# Fitting a nanobody to a LAGLIDADG domain protein

How can a binder cover exposed hydrophobic side chains while satisfying the positive charges beside them? That is the problem at this site on a homing endonuclease LAGLIDADG domain-containing protein from Acidiplasma. A helical surface mixes leucines and isoleucines with lysines, and a neighbouring strand region presents tyrosines and arginines.

Target sequence: MKGSIYRKRYILAYSENGDELDKYLFYSMGIKRKYRYKNYRIYLANQFNRNNVIKKIEYHGGRVEYVSGTLKKCKKILGSEIIKTLN

Starting nanobody (VHH): QVQLAESGGGLVQAGGSLRLSCAASGRTFDLEVMGWFRQAPGKERDFVAGILLSNGRTYYADSVKGRFTITRDNYKNTLYLQMDSLKPEDTAVYYCKGIEIPDDEEEPISVWGQGTLVTVSS

All structures and outcomes here are computed predictions, not measurements. Numbering runs sequentially along each chain instead of following an antibody scheme. Mutations are in the binder, whose binding loops are CDR1, CDR2 and CDR3. Each design is built from and compared with the baseline, the best design so far.

## CDR1, CDR2 and the helical surface

Design 1. Would Ser54 to Gln in CDR2 make predicted binding worse or better?

Result: Far worse. Serine rests against target Lys76, whereas the glutamine variant cannot be placed reliably on the target. The contacts do not reveal why.

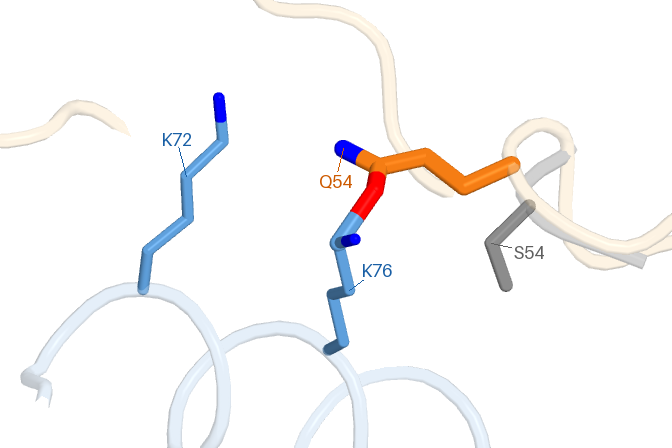
Ser54 to Gln near target Lys72 and Lys76, with the old side chain gray, the new one orange and target residues blue. Each close-up shows one of several predicted models, with close polar atoms joined by dashes; the text counts only contacts that most of the models share.

Design 2. Consider Val33 to Ile in CDR1: does modelled binding drop?

Result: No, it climbs. Valine touches target Gly79 and Ile83, and isoleucine keeps both while reaching target Ile82. Its extra carbon probably fills spare room against the hydrophobic helix. Ile33 joins the baseline.

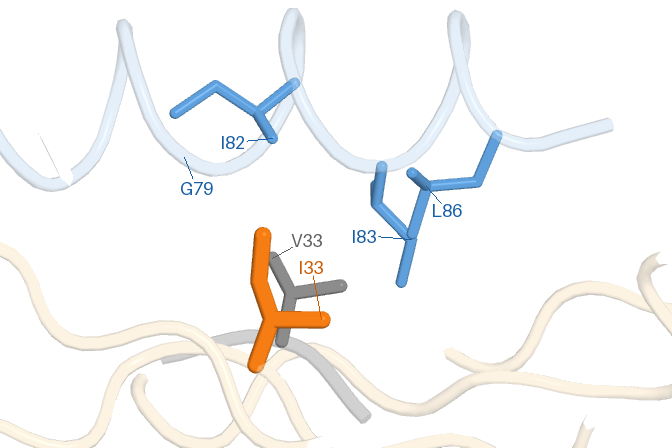
Val33 to Ile beside target Gly79, Ile82, Ile83 and Leu86.

Design 3. With Ile33 present, is there any predicted binding penalty from Ser54 to Gln?

Result: Yes, a large one. Here serine has no persistent target contact, yet glutamine leaves the binder's placement uncertain, so the contacts offer no explanation.

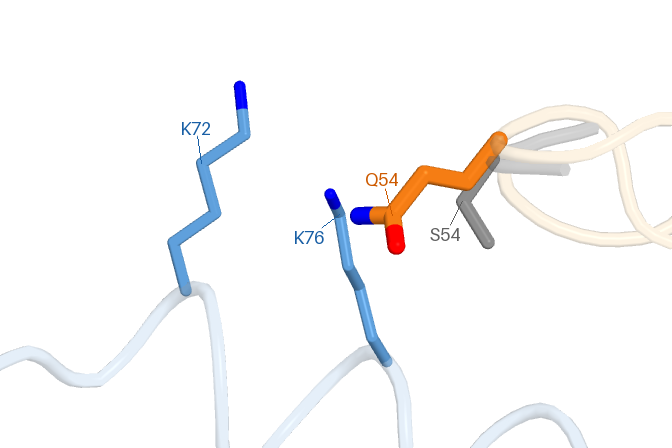
Ser54 to Gln, laid onto the earlier pose, near target Lys72 and Lys76.

Design 4. Is the CDR2 variant Leu52 to Ala expected to bind more strongly than the baseline?

Result: No, much more weakly. Leucine covers target Gly79 and Ser80, and with alanine no convincing complex forms. Such small target residues likely leave a hollow that a methyl group cannot fill.

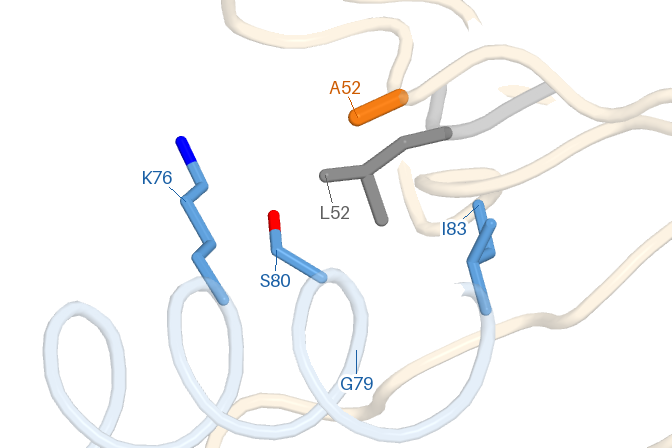
Leu52 to Ala beside target Lys76, Gly79, Ser80 and Ile83.

## Aliphatic positions in CDR3 and CDR2

Design 5. Does Ile101 to Ala in CDR3 lose or gain predicted affinity?

Result: It loses a great deal. Isoleucine lies against target Tyr35 and Lys75, spanning strand and helix. The alanine variant has no dependable binding position, perhaps because that space is left empty.

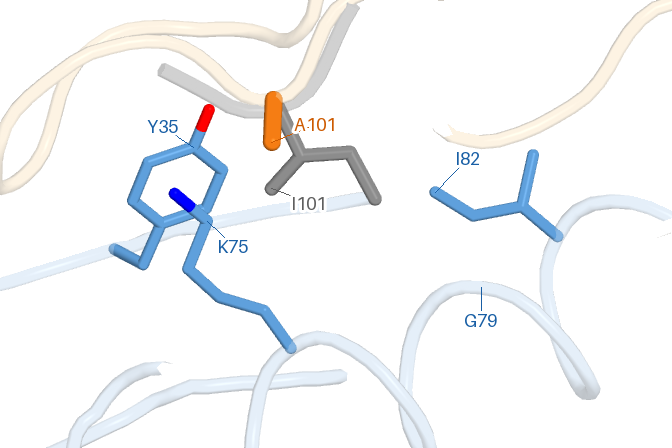
Ile101 to Ala, laid onto the earlier pose, near target Tyr35, Lys75, Gly79 and Ile82.

Design 6. Would Ile99 to Phe in CDR3 make computed binding worse or better?

Result: Far worse. Isoleucine meets target Leu86, while phenylalanine leaves the complex in doubt. Both are hydrophobic, which points to the ring's size or shape as the problem.

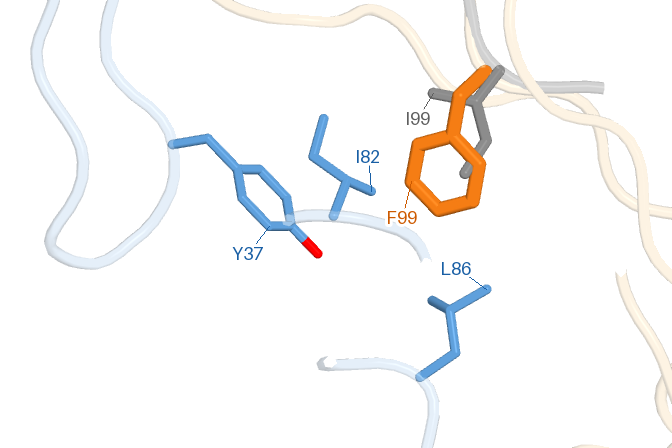
Ile99 to Phe beside target Tyr37, Ile82 and Leu86.

Design 7. Judge Leu52 to Lys in CDR2: does predicted binding drop?

Result: Yes, sharply. Leucine's fit over target Gly79 and Ser80 gives way to an uncertain placement. Lysine has the length alanine lacks, but its charge is probably costly to bury on this lysine-bearing helix.

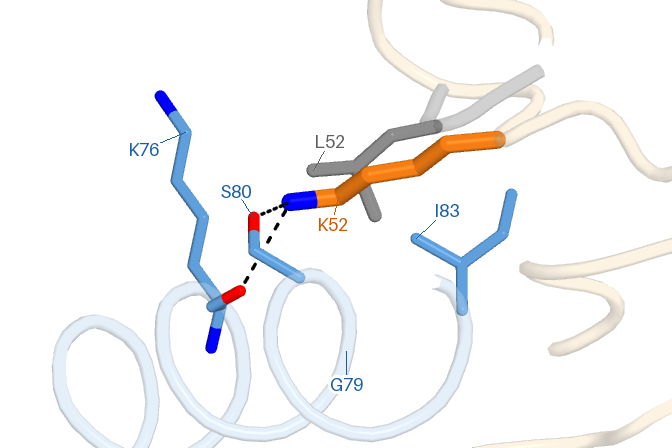
Leu52 to Lys beside target Lys76, Gly79, Ser80 and Ile83.

Design 8. Any modelled binding penalty from Ile101 to Leu in CDR3?

Result: None; it is a gain. Leucine retains target Tyr35 and Lys75, reaches target Leu78 and Ile82, and adds a backbone hydrogen bond to that same lysine. Moving the branch point seems to seat the same volume better. Leu101 is carried forward with Ile33.

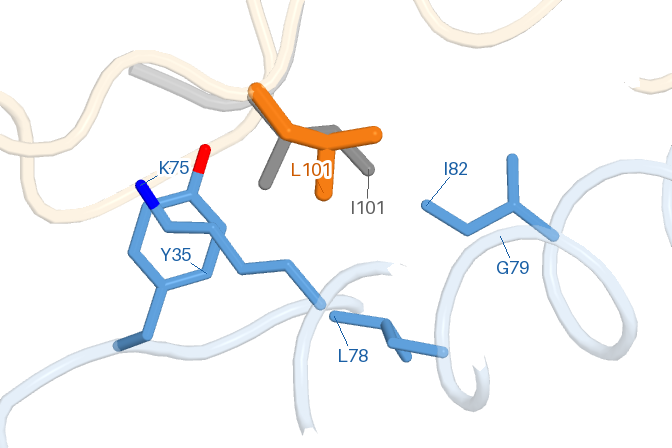
Ile101 to Leu among target Tyr35, Lys75, Leu78, Gly79 and Ile82.

## The polar rim

Design 9. On this baseline, is Ser54 to Gln predicted to give a stronger binder?

Result: No, a roughly equivalent one. Glutamine keeps serine's contact with target Lys76 and adds a hydrogen bond to its backbone, which may merely replace a bond to water. The mutation's effect apparently depends on the surrounding sequence. The baseline keeps serine.

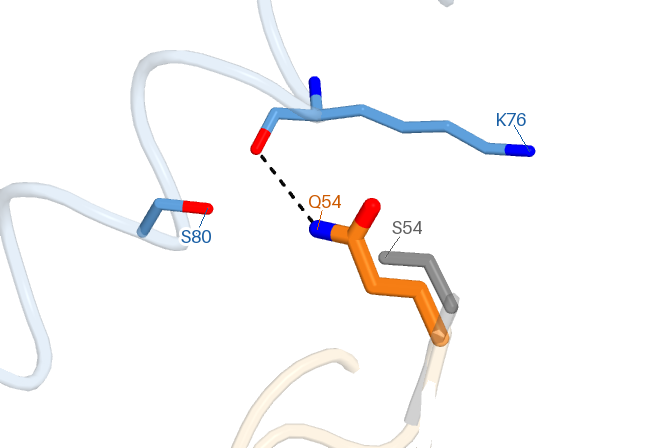
Ser54 to Gln beside target Lys76 and Ser80.

Design 10. Does Glu105 to Ser in CDR3 lose or gain computed affinity?

Result: Neither. Both residues only graze target Lys34 and Tyr35, suggesting that this charge contributes little. The baseline is unchanged.

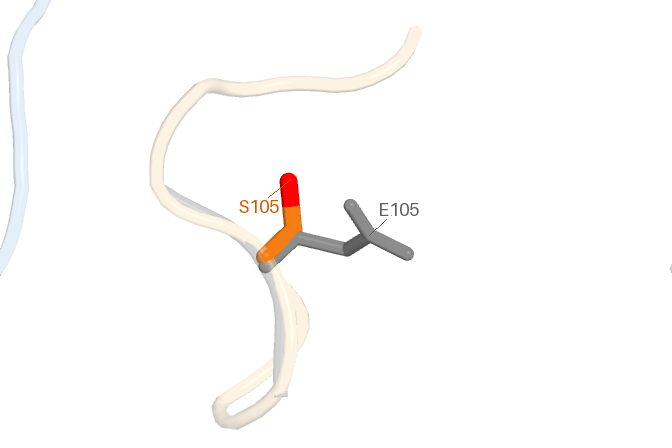
Glu105 to Ser, with no target residue close enough to draw.

## Nonpolar and aromatic contacts

Design 11. Would Ile99 to Trp in CDR3 make predicted binding worse or better?

Result: Far worse. Tryptophan keeps isoleucine's contact with target Leu86 and adds target Ile82, so contacts alone do not explain the loss. Taken with phenylalanine, it suggests that large rings crowd this position.

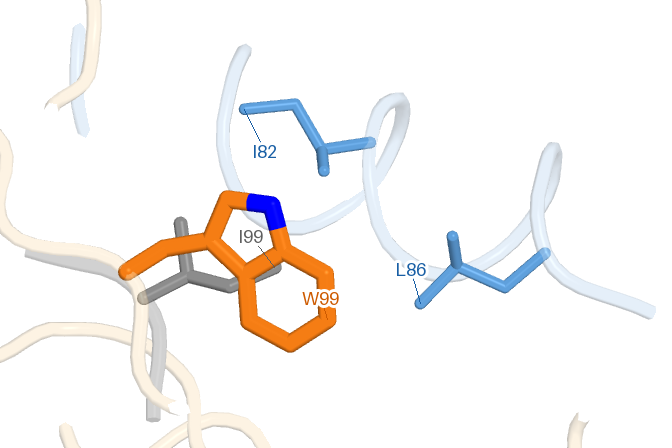
Ile99 to Trp beside target Ile82 and Leu86.

Design 12. Take Ser54 to Lys and Tyr59 to Phe in CDR2, with Leu101 to Trp in CDR3: does modelled binding drop?

Result: Yes, steeply, and the binder sits differently. Position 54 leaves target Lys76, and position 59 trades target Ile83 for Tyr24 and Tyr27. Position 101 abandons its niche between strand and helix for target Lys23 and Phe26. No single mutation can be blamed.

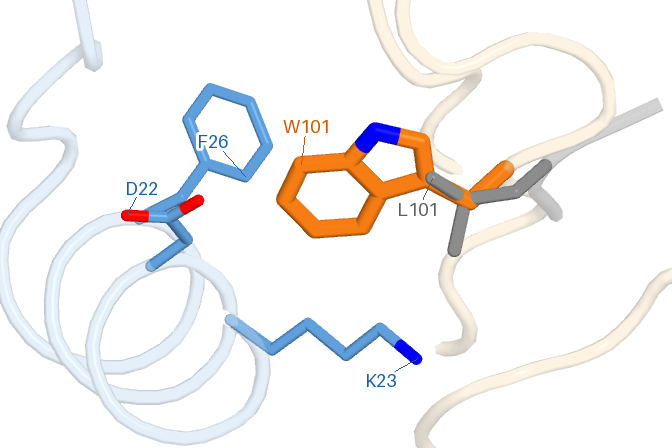
Leu101 to Trp, with the old binder laid onto the new pose, near target Asp22, Lys23 and Phe26.

Design 13. Any predicted binding penalty from Leu101 to Phe alone?

Result: Yes, a heavy one. Leucine nestles among target Tyr35, Lys75, Leu78 and Ile82, but phenylalanine yields no trustworthy arrangement. A rigid ring probably fits that niche poorly.

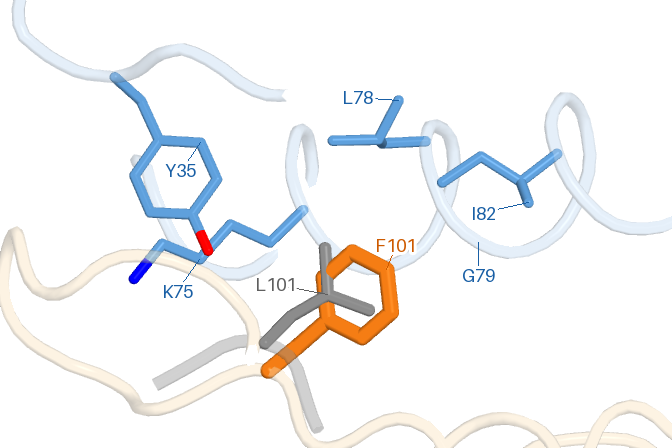
Leu101 to Phe among target Tyr35, Lys75, Leu78, Gly79 and Ile82.

Design 14. Is a stronger binder expected from Tyr59 to Phe together with the CDR3 mutations Glu100 to Gln and Pro108 to Arg?

Result: No, a far weaker one, with no settled placement. In the baseline, Tyr59 meets target Ile83, Glu100 brushes target Tyr35, and Pro108 lies against target Tyr35 and Tyr37. Arginine may suit that basic strand poorly, though its effect is not isolated.

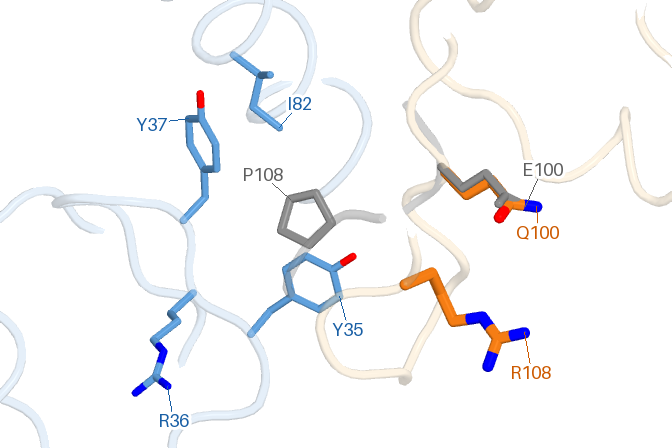
Pro108 to Arg and Glu100 to Gln, laid onto the earlier pose, near target Tyr35, Arg36, Tyr37 and Ile82.

## The acidic stretch of CDR3 and the neighbouring loops

Design 15. Does Glu107 to Asp in CDR3 lose or gain predicted affinity?

Result: It loses heavily. Glutamate lies along target Arg36, forms a salt bridge with it and makes a backbone hydrogen bond to target Tyr35. Aspartate keeps the charge but gives no reliable complex, suggesting that reach matters.

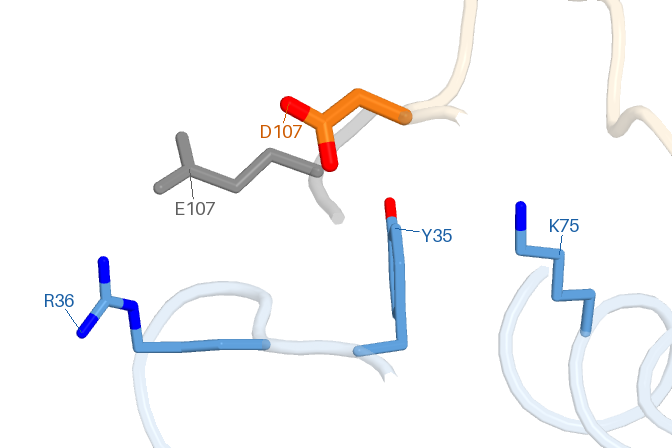
Glu107 to Asp near target Tyr35, Arg36 and Lys75.

Design 16. Would Leu52 to Glu in CDR2, with Asp103 to Val and Pro108 to Leu in CDR3, make computed binding worse or better?

Result: Far worse, and the binder's position becomes unclear. The mutations put charge where leucine covers target Gly79 and Ser80, remove an aspartate that touches target Leu71 and pairs with target Lys75, and replace the proline against the target's tyrosines. Any of these could contribute.

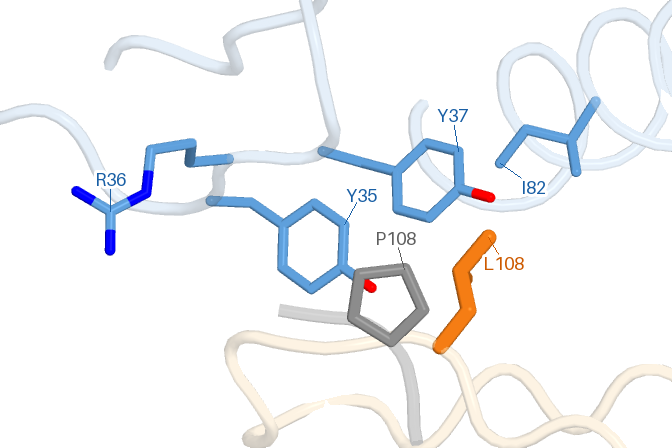
Pro108 to Leu near target Tyr35, Arg36, Tyr37 and Ile82.

Design 17. Judge Tyr59 to Gly in CDR2: does predicted binding drop?

Result: Yes, greatly. Tyrosine leans on target Ile83, and with glycine no credible complex emerges. Losing the ring probably uncovers hydrophobic surface and may loosen the binder's backbone.

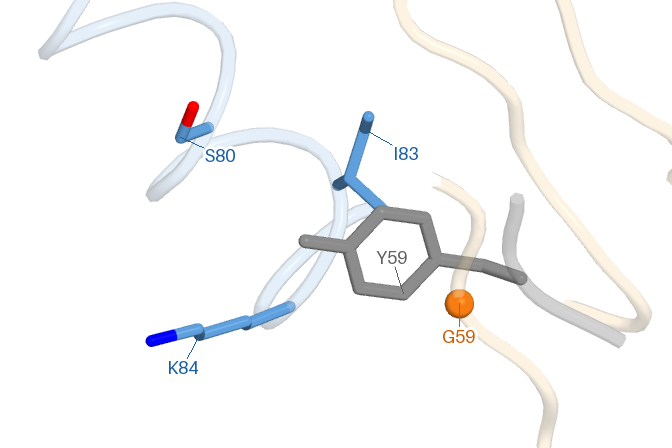
Tyr59 to Gly near target Ser80, Ile83 and Lys84.

Design 18. Any modelled binding penalty from combining Phe29 to Asp in CDR1, Ser54 to Gln and Glu105 to Ser?

Result: None; it is an improvement. Gln54 again hydrogen-bonds to the backbone of target Lys76, position 105 still only skims the strand, and position 29 has no lasting target contact before or after. Binder Pro102 loses its backbone hydrogen bond to target Lys75. The mutations at 54 and 105 are each about neutral alone, so Asp29 or the combination may be responsible, but the contacts cannot say which. All three enter the baseline.

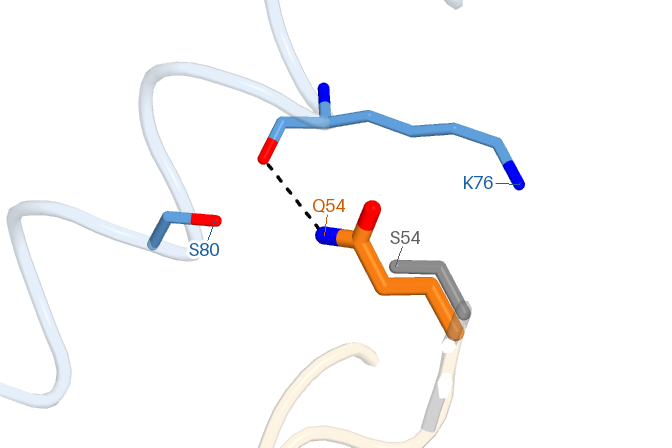
Ser54 to Gln near target Lys76 and Ser80.

Design 19. Is Gln54 to Ser, with Glu106 to Asp and Glu107 to Asp in CDR3, predicted to give a stronger binder?

Result: No, a much weaker one. Ser54 touches target Lys76 without the hydrogen bond. Asp106 keeps the backbone pairing with target Arg36 but loses the salt bridge to target Arg33. Asp107 keeps its salt bridge to target Arg36 but loses the close packing there and the backbone bond to target Tyr35. Binder Leu101 gains a backbone bond to that tyrosine and slips off target Ile82. The shorter acids plausibly fit less well, as in design 15, though the effects are not separated.

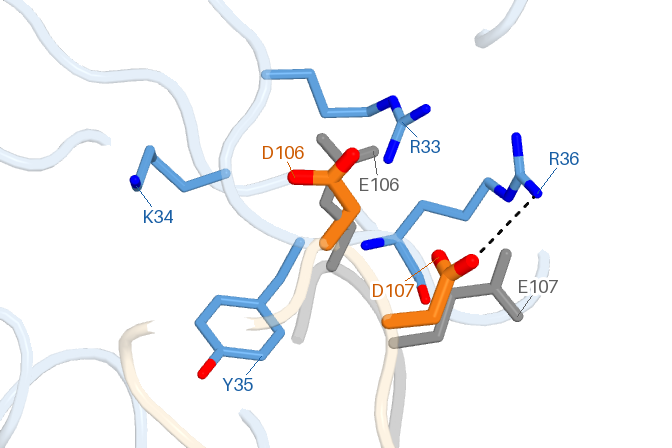
Glu106 to Asp and Glu107 to Asp beside target Arg33, Lys34, Tyr35 and Arg36.

## The whole interface

Design 18 is the best overall, with predicted binding far better than the starting nanobody's. It carries Phe29 to Asp, Val33 to Ile, Ser54 to Gln, Ile101 to Leu and Glu105 to Ser.

Final sequence: QVQLAESGGGLVQAGGSLRLSCAASGRTDDLEIMGWFRQAPGKERDFVAGILLQNGRTYYADSVKGRFTITRDNYKNTLYLQMDSLKPEDTAVYYCKGIELPDDSEEPISVWGQGTLVTVSS

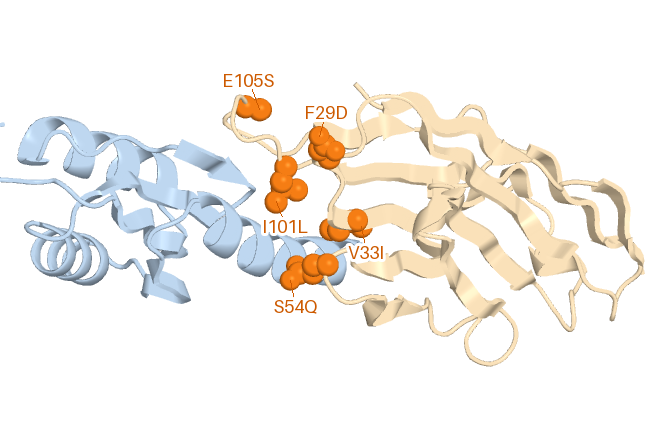
The final complex, with the target pale blue, the binder pale orange and side chains that differ from the start as orange spheres.

Against the target's helical face, the predictions favor medium-sized aliphatic side chains: binder Ile33, Leu52, Ile99 and Leu101, supported by Tyr59. Binder Phe37 and Phe47, in the framework, cover target Leu86, and binder Pro108 meets the target's tyrosines, though none of these three is tested alone.

For the target's positive charges, the predictions favor acids with enough reach. The clearest case is binder Glu107 at target Arg36. Binder Glu106 at target Arg33 and binder Asp103 at target Lys75 fit the pattern, but are changed only in combinations. Binder position 105 tolerates serine, while glutamine at 54 depends on context.

The changes to avoid in the binder, by these predictions, are aromatic rings at 99 or 101, very small residues at 52, 59 or 101, charge at 52 and a shorter acid at 107.